User: The target is a DUF3010 domain-containing protein from Rhizobium, possibly just one domain: MWRALTCGRLTLRVCGVQIKSNEAILVIVEDSAAGAKHIQSPTKKLILEDDKKQSSLKSFLIAAEAFMRENQIECIAIKNRSGSGQMAASGVTFKIEALLQLTVANVAYAAPNMLSKVAASNATTPPDSLHSYQRDAFLSAALILKKAGLL
The starting binder is a nanobody: QVQLQESGGGLVQAGGSLRLSCTASGRTDSLKTSGWFRQAPGKDREFVAAIRLISGRTDNAGSVKGRFTISRDNAKNTVYLQMNSLKPEDTAVYYCAAGTTYKVRGAEDYDYWGQGTQVTVSS

Folding the sequences together gives this model.
């Protein structure tokens, strides 16, 4: 309880992101003495309504910028996706990725094959209260926190 | 690659205020953190305050909490240290630092350093 107050340590807020279909799933994670901590937000997803309309792209960008600013996000950790091959992600998901890249100076990518290892570590285990659709976004942020030497 | 220039140091009476500035030039796009350290004669360099450049979140050493405020103006590539209620024990050379990692408390966490600016607080 009082450990965060007595340590005086500046935590890092990372927004983990999984992009699926026309949605960006957003999970805020920060480091703590007990490991990666999920920070609740009323905004769970951002939706790109129509990737062929300029107004839709602008609205998505404005909402994403507001989200990052209001939550003091330092880094976005995007779960990487394949652009080619058998399981290539759709073109809309890469438009969403590009819009997210415009919101923060610090963008990092989480390799999908690392997420199970991150989940097995005590410091980065997803909490039971996390919804299943949020899991990979959480783990992507936790990986970046671990790589930064904060966990 | 990155040059840091401090300004604003000087002589002030106890209870007074000073504002230090640190302007970064060069390849500043990789910078994530900036901070202030100080070193009094015969003492080790100590952490004073740090700021995350994107989010603006800050951290202060306990000895200056409530008296010193770090802030930034990213458009000017400048970080400020507002020092209020100054005490003679605040007398030191103040160094600006900038880093490319997210760690903020140790001098070893920072990649770039200014030359320092003297702050002297008279009783």
């Amino acid at each position: 309880m009082w450990r965060a107050l007595t340590c005086g340590r500046l935590t890092l807020r990372v927004c983990g992101v999984q992009i699926k279909s026309n949605e960006a799933i957003l999970v805020i994670v920060e480091d703590s003495a007990a490991g990666a901590k999920h920070i609740q937000s009323p905004t769970k997803k951002l939706i790109l309504e129509d990737d062929k309309k300029q107004s839709s792209l602008k609205s998505f960008l404005i909402a994403a910028e507001a989200f990052m600013r209001e939550n003091q996000i330092e880094c976005i950790a995007i779960k990487n996706r394949s652009g080619s091959g058998q399981m290539a992600a759709s073109g809309v998901t890469f438009k969403i990725e590009a819009l997210l890249q415009l919101t923060v100076a610090n963008v990092a990518y989480a390799a999908p094959n690392m997420l199970s290892k991150v989940a097995a570590s005590n410091a980065t285990t997803p909490p039971d209260s996390l919804h299943s659709y949020q899991r990979d976004a959480f783990l992507s942020a936790a990986l970046i926190l671990k790589k930064a030497g904060l966990l | 690659q990155v040059q840091l220039q401090e300004s604003g140091g000087g002589l002030v009476q106890a209870g007074g205020s000073l504002r230090l500035s640190c302007t970064a030039s060069g390849r500043t796009d990789s910078l994530k953190t900036s901070g202030w350290f100080r070193q009094a004669p015969g003492k080790d360099r100590e952490f004073v305050a740090a700021i995350r450049l994107i989010s603006g979140r800050t951290d202060n050493a306990g000895s200056v909490k409530g008296r010193f405020t770090i802030s930034r103006d990213n458009a000017k590539n400048t970080v400020y240290l507002q020092m209020n209620s100054l005490k003679p024990e605040d007398t030191a050379v103040y160094y600006c630092a900038a880093g490319t990692t997210y760690k903020v408390r140790g001098a070893e966490d920072y990649d770039y350093w200014g030359q320092g600016t003297q702050v002297t607080v008279s009783s």
Where do they meet?

Model: The binder's CDR2 and CDR3 loops cover the target's loop around Leu10, Thr11 and Leu12, along with Gln72, Glu74 and Asn106. Numbering is sequential along each chain, not an antibody scheme. All structures and outcomes here are computed, not measured.

User: The first swap is A107P, in CDR3, where Ala107 has no lasting target contact. Should I prioritize it?

Model: Yes, predicted binding rises, and it becomes the running best. Pro107 makes no lasting contact either. The binder's Arg52 gains a hydrogen bond to target Leu10's backbone, while its Arg57 leaves Leu10. Proline may help indirectly by stiffening the loop.

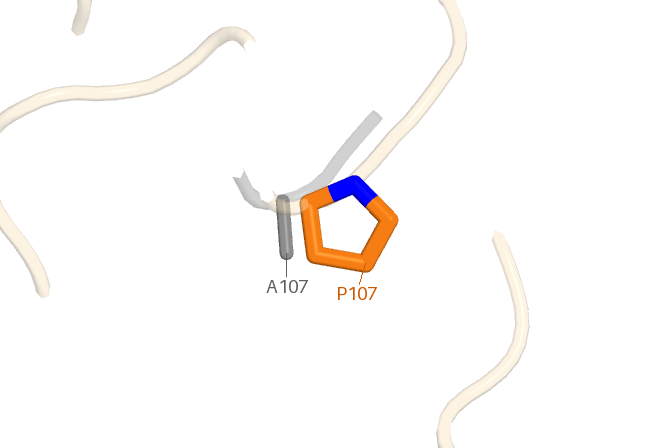
A107P, with no target residue close enough to draw; close-ups show old side chains gray, new ones orange and target residues blue. The close-ups each come from a single predicted structure, whose polar contacts are dashed; the text follows the consensus of the predictions, so the two can differ.

User: Arg52 in CDR2 hydrogen-bonds to the target's Leu10 and Thr11 backbone and touches Leu10, Leu12 and Glu74. Is R52Y a weaker or stronger partner?

Model: Stronger, the model suggests, so it is carried forward. Tyr52 lies against all four residues, and the binder's Asp59 now bonds to Leu10's backbone. A broad ring probably suits this leucine-rich surface better than a flexible, charged chain.

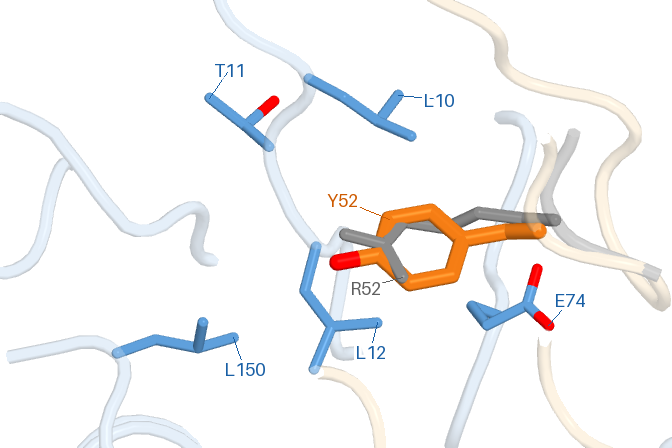
R52Y beside target Leu10, Thr11, Leu12 and Glu74.

User: Leu53 in CDR2 only grazes target Glu74. Does L53W undermine what the running best does well?

Model: Yes, predicted binding falls sharply. No reliable complex emerges, so the new contacts are unknown. Tryptophan's bulk may distort the loop.

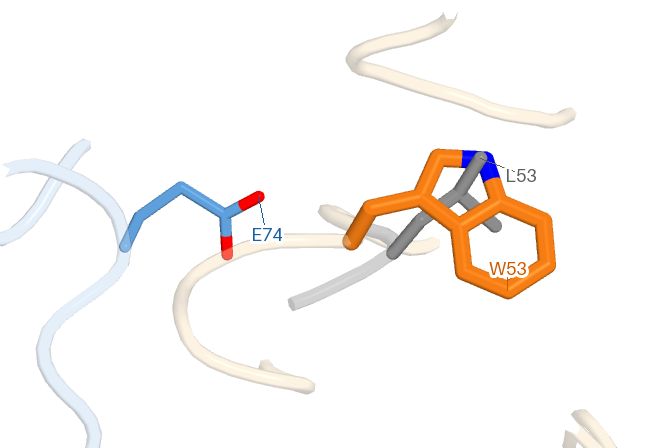
L53W overlaid on the earlier pose, near target Glu74.

User: Its neighbour Ile54 rests against target Glu74 and hydrogen-bonds to it through the backbone. How would I54R change the interaction?

Model: It would weaken it greatly in the prediction, leaving the binder's placement uncertain. Although arginine could pair with glutamate, this spot may need a compact, nonpolar side chain.

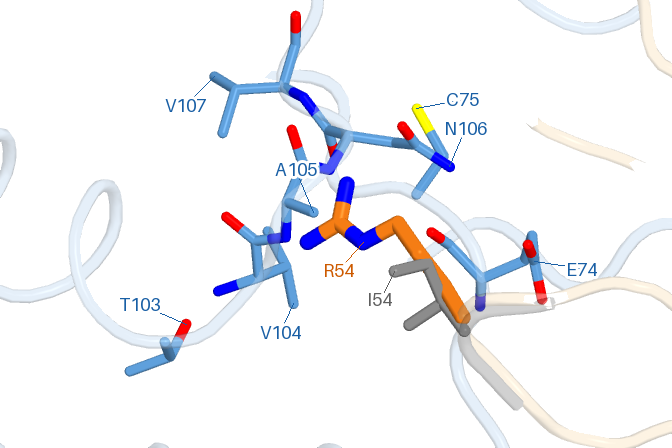
I54R overlaid on the earlier pose, near target Glu74, Val104 and Asn106.

User: Lys32 in CDR1 brushes target Glu74 and Asn106. Rate K32R as positive, negative or null for affinity.

Model: Strongly negative, as modelled, with no dependable arrangement of the two chains. The charge is preserved, and such faint contacts don't explain the loss.

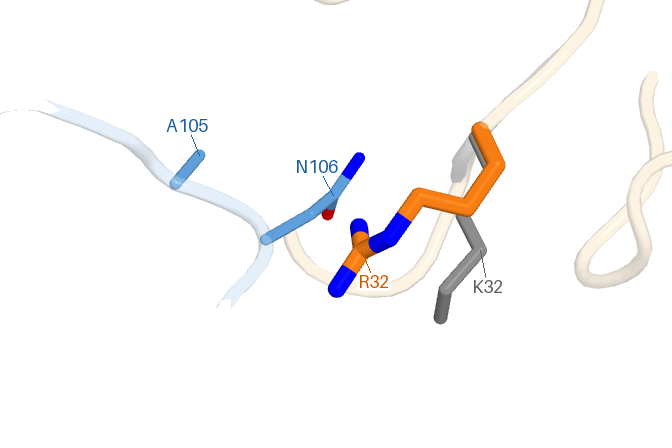
K32R overlaid on the earlier pose, near target Ala105 and Asn106.

User: Arg105 in CDR3 lies against target Arg9, positive beside positive. Should I prioritize R105N?

Model: No particular reason; predicted binding is about unchanged, so Arg105 stays. Asn105 skims target Trp2 and Arg3, and the binder's Asp59 loses its bond to Leu10. Relieved repulsion and lost contact may cancel.

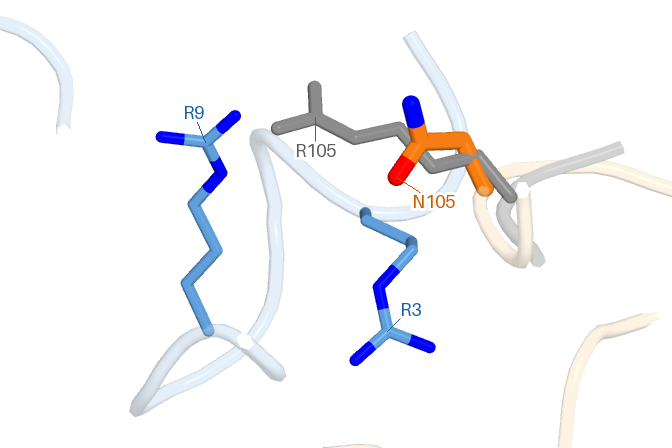
R105N near target Arg3 and Arg9.

User: Tyr102 in CDR3 touches target Leu12 and Glu74 and hydrogen-bonds to Asn106. Is Y102L a weaker or stronger partner?

Model: Much weaker, by the prediction, which cannot place the binder convincingly. Leucine removes both ring and hydroxyl, so this step cannot tell which matters.

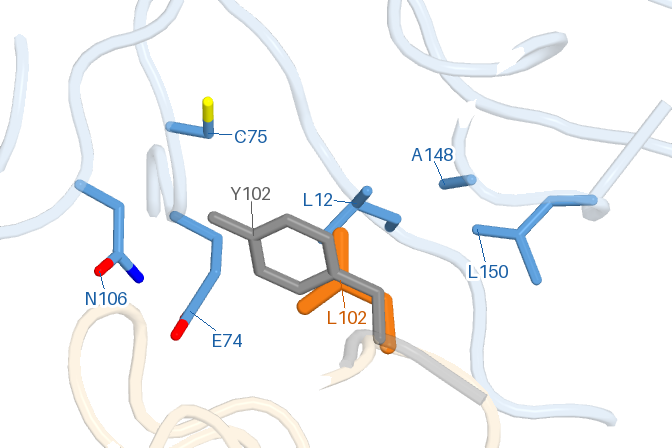
Y102L overlaid on the earlier pose, near target Leu12, Glu74 and Asn106.

User: The binder's Tyr52 covers target Leu10, Thr11, Leu12 and Glu74. Does Y52I undermine the running best?

Model: Yes, severely, in the model, and no trustworthy binding geometry remains. Being hydrophobic seems insufficient: short, branched isoleucine probably cannot span the patch.

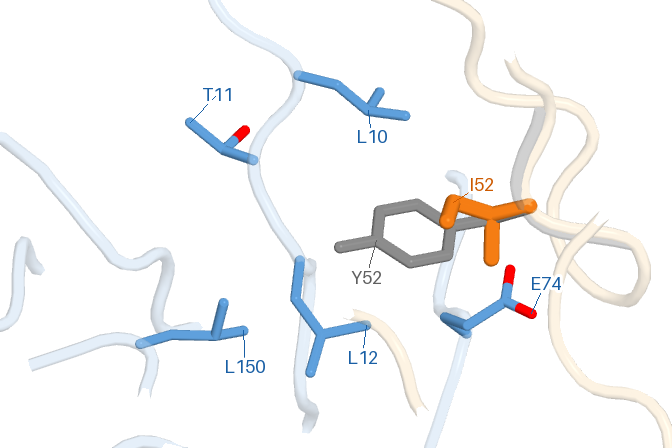
Y52I overlaid on the earlier pose, near target Leu10, Thr11, Leu12 and Glu74.

User: Back to the binder's Arg105, beside target Arg9. How would R105I change the interaction?

Model: It likely wouldn't change predicted binding, and the swap is not kept. Ile105 finds no consistent partner. With polar and nonpolar replacements both tolerated, this position seems to contribute little overall.

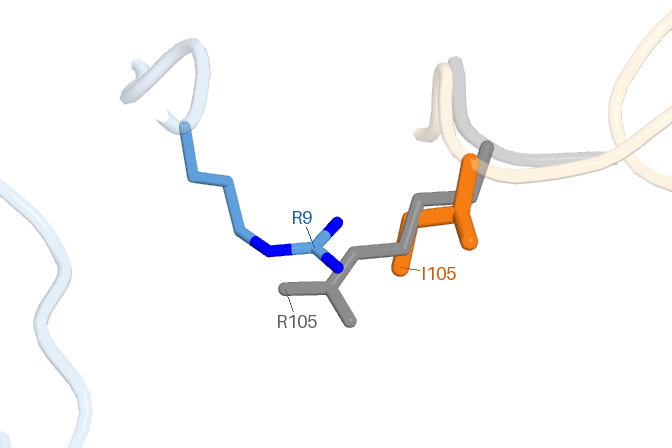
R105I near target Arg9.

User: Thr58 in CDR2 has only a faint contact with target Leu10. Rate T58S for affinity.

Model: Positive, the prediction says, and it joins A107P+R52Y in the running best. Ser58 still just grazes Leu10. The binder's framework residue Phe47 gains contact with target Cys7, while its Asp59 loses the bond to Leu10. Removing a methyl group may let the binder settle differently, though the contacts give no clear cause.

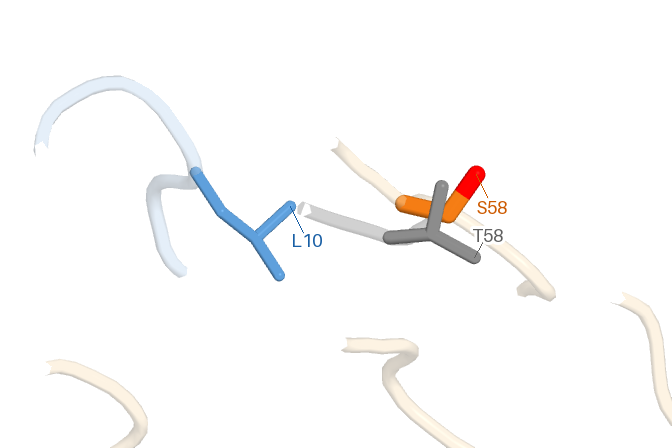
T58S near target Leu10.

User: Should I prioritize Y52D, replacing the binder's ring over target Leu10, Thr11, Leu12 and Glu74?

Model: No, deprioritize it; predicted binding drops steeply, without a credible complex. Aspartate would cover little of the leucines and bring negative charge near Glu74.

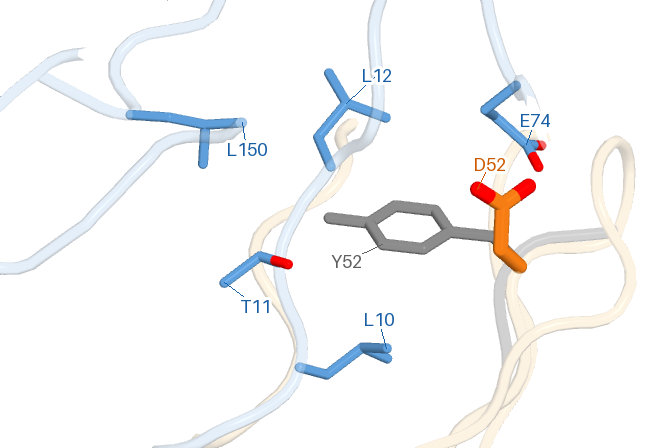
Y52D overlaid on the earlier pose, near target Leu10, Thr11, Leu12 and Glu74.

User: Asp59 in CDR2 leans on target Leu10. Is D59E a weaker or stronger partner?

Model: Apparently neither, as computed, so Asp59 stays. Glu59 reaches target Gly8, Arg9 and Leu10, hydrogen-bonding to Leu10's backbone. However, the binder's Phe47 leaves target Leu5 and Cys7, and its Arg105 sits against the like-charged Arg9. These gains and losses may offset each other.

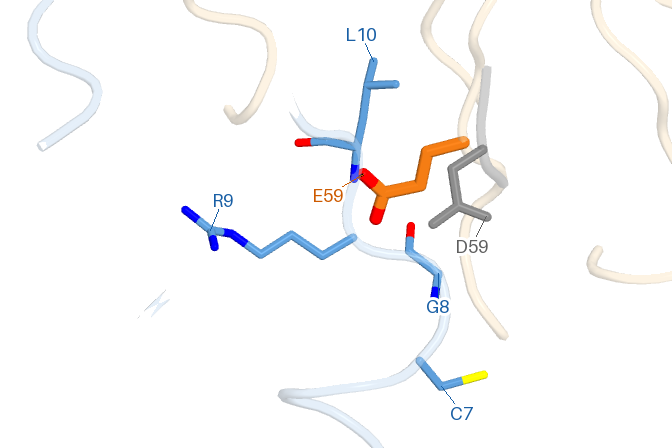
D59E beside target Gly8, Arg9 and Leu10.

User: Does Y52E, at the binder's contact with target Leu10, Thr11, Leu12 and Glu74, undermine the running best?

Model: Yes, the predicted loss is large, and the docking is uncertain. Glutamate reaches farther than aspartate but carries the same charge. Since neutral isoleucine also fares badly, the missing ring is probably part of the problem.

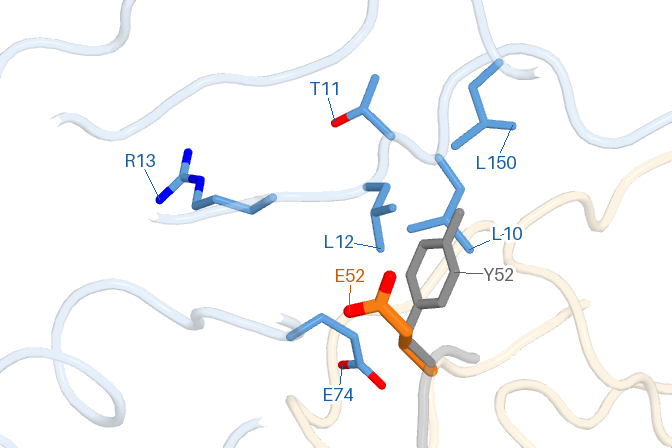
Y52E overlaid on the earlier pose, near target Leu10, Thr11, Leu12 and Glu74.

User: The binder's Tyr102 now touches target Leu12, Glu74 and Ala148 and still hydrogen-bonds to Asn106. How would Y102F change the interaction?

Model: It is predicted to make little difference, so tyrosine stays. Phe102 contacts target Leu12, Glu74, Cys75 and Asn106 without the hydrogen bond. The hydroxyl therefore looks dispensable.

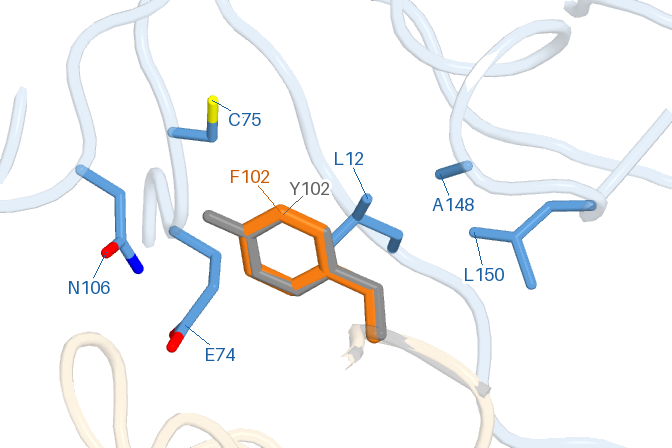
Y102F among target Leu12, Glu74, Cys75, Asn106 and Ala148.

User: Rate Y102L, replacing that same tyrosine, now with Ser58 in the binder.

Model: Strongly negative for predicted affinity. This time there is a structure to read: Leu102 touches target Leu12 and Cys75 but misses Glu74 and Asn106. On the binder, Tyr52 loses Thr11, Leu53 its backbone bond to Glu74, and Lys103 its contact with Gly149. New contacts from binder Lys32 to Asn106 and binder Asp59 to Arg9 don't compensate. Given phenylalanine's result, the ring seems to hold the surrounding interface in place.

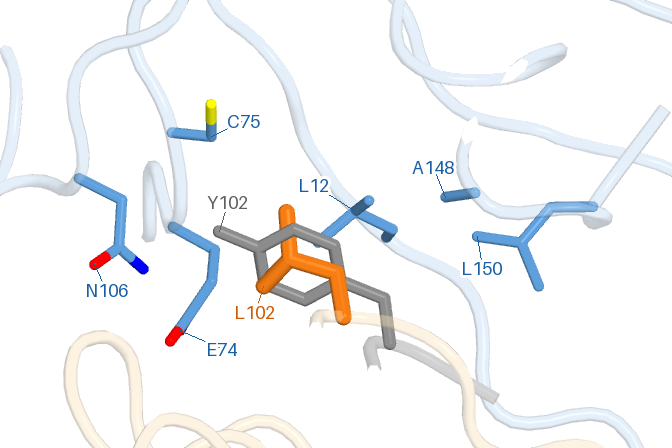
Y102L among target Leu12, Glu74, Cys75 and Asn106.

User: Arg57 in CDR2 hydrogen-bonds to target Thr11's backbone and side chain, forms a salt bridge with Glu30, and touches Gln72 and the like-charged Arg13. Should I prioritize R57L?

Model: No, predicted binding falls heavily, and the model finds no convincing fit. Leucine can supply neither the side-chain hydrogen bonds nor the salt bridge, which probably outweigh any repulsion from Arg13.

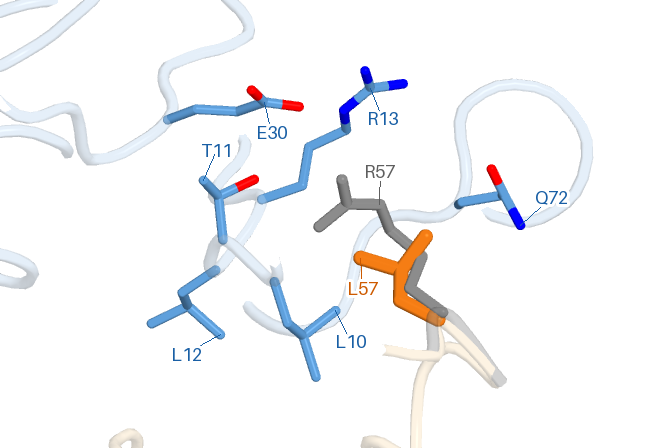
R57L overlaid on the earlier pose, near target Thr11, Arg13, Glu30 and Gln72.

User: The binder's Leu53 now hydrogen-bonds to target Glu74 through its backbone. Is L53M a weaker or stronger partner?

Model: Neither, in the prediction, so leucine stays. Met53 keeps the bond, which needs no particular side chain. Flexible methionine presumably fits where bulky tryptophan does not.

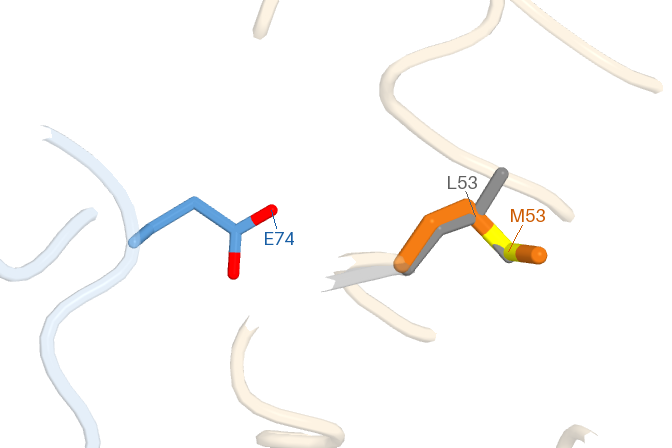
L53M near target Glu74.

User: Which design comes out best overall?

Model: A107P+R52Y+T58S, predicted to bind far better than the start, with a confidently modelled interface: QVQLQESGGGLVQAGGSLRLSCTASGRTDSLKTSGWFRQAPGKDREFVAAIYLISGRSDNAGSVKGRFTISRDNAKNTVYLQMNSLKPEDTAVYYCAAGTTYKVRGPEDYDYWGQGTQVTVSS

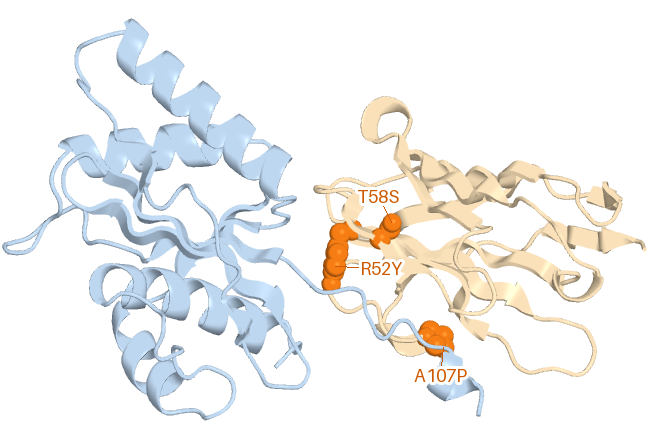
The whole final complex, target pale blue and binder pale orange, with side chains that differ from the start as orange spheres.

User: What does this target want from a binder?

Model: The predictions favor aromatic rings at binder positions 52 and 102, both meeting target Leu12 and Glu74. Tyrosine is the best residue tried at 52, while tyrosine or phenylalanine serves at 102. They also favor Arg57, reaching target Thr11 and Glu30, and a CDR2 stretch from 53 to 55 whose backbone hydrogen-bonds to Glu74, with leucine or methionine at 53 and nonpolar isoleucine at 54. Pro107 and Ser58 help, probably through loop shape, while 105 tolerates change and 59 accepts either acid.

They argue against isoleucine or acids at 52, leucine at 57 or 102, tryptophan at 53, and arginine at 32 or 54.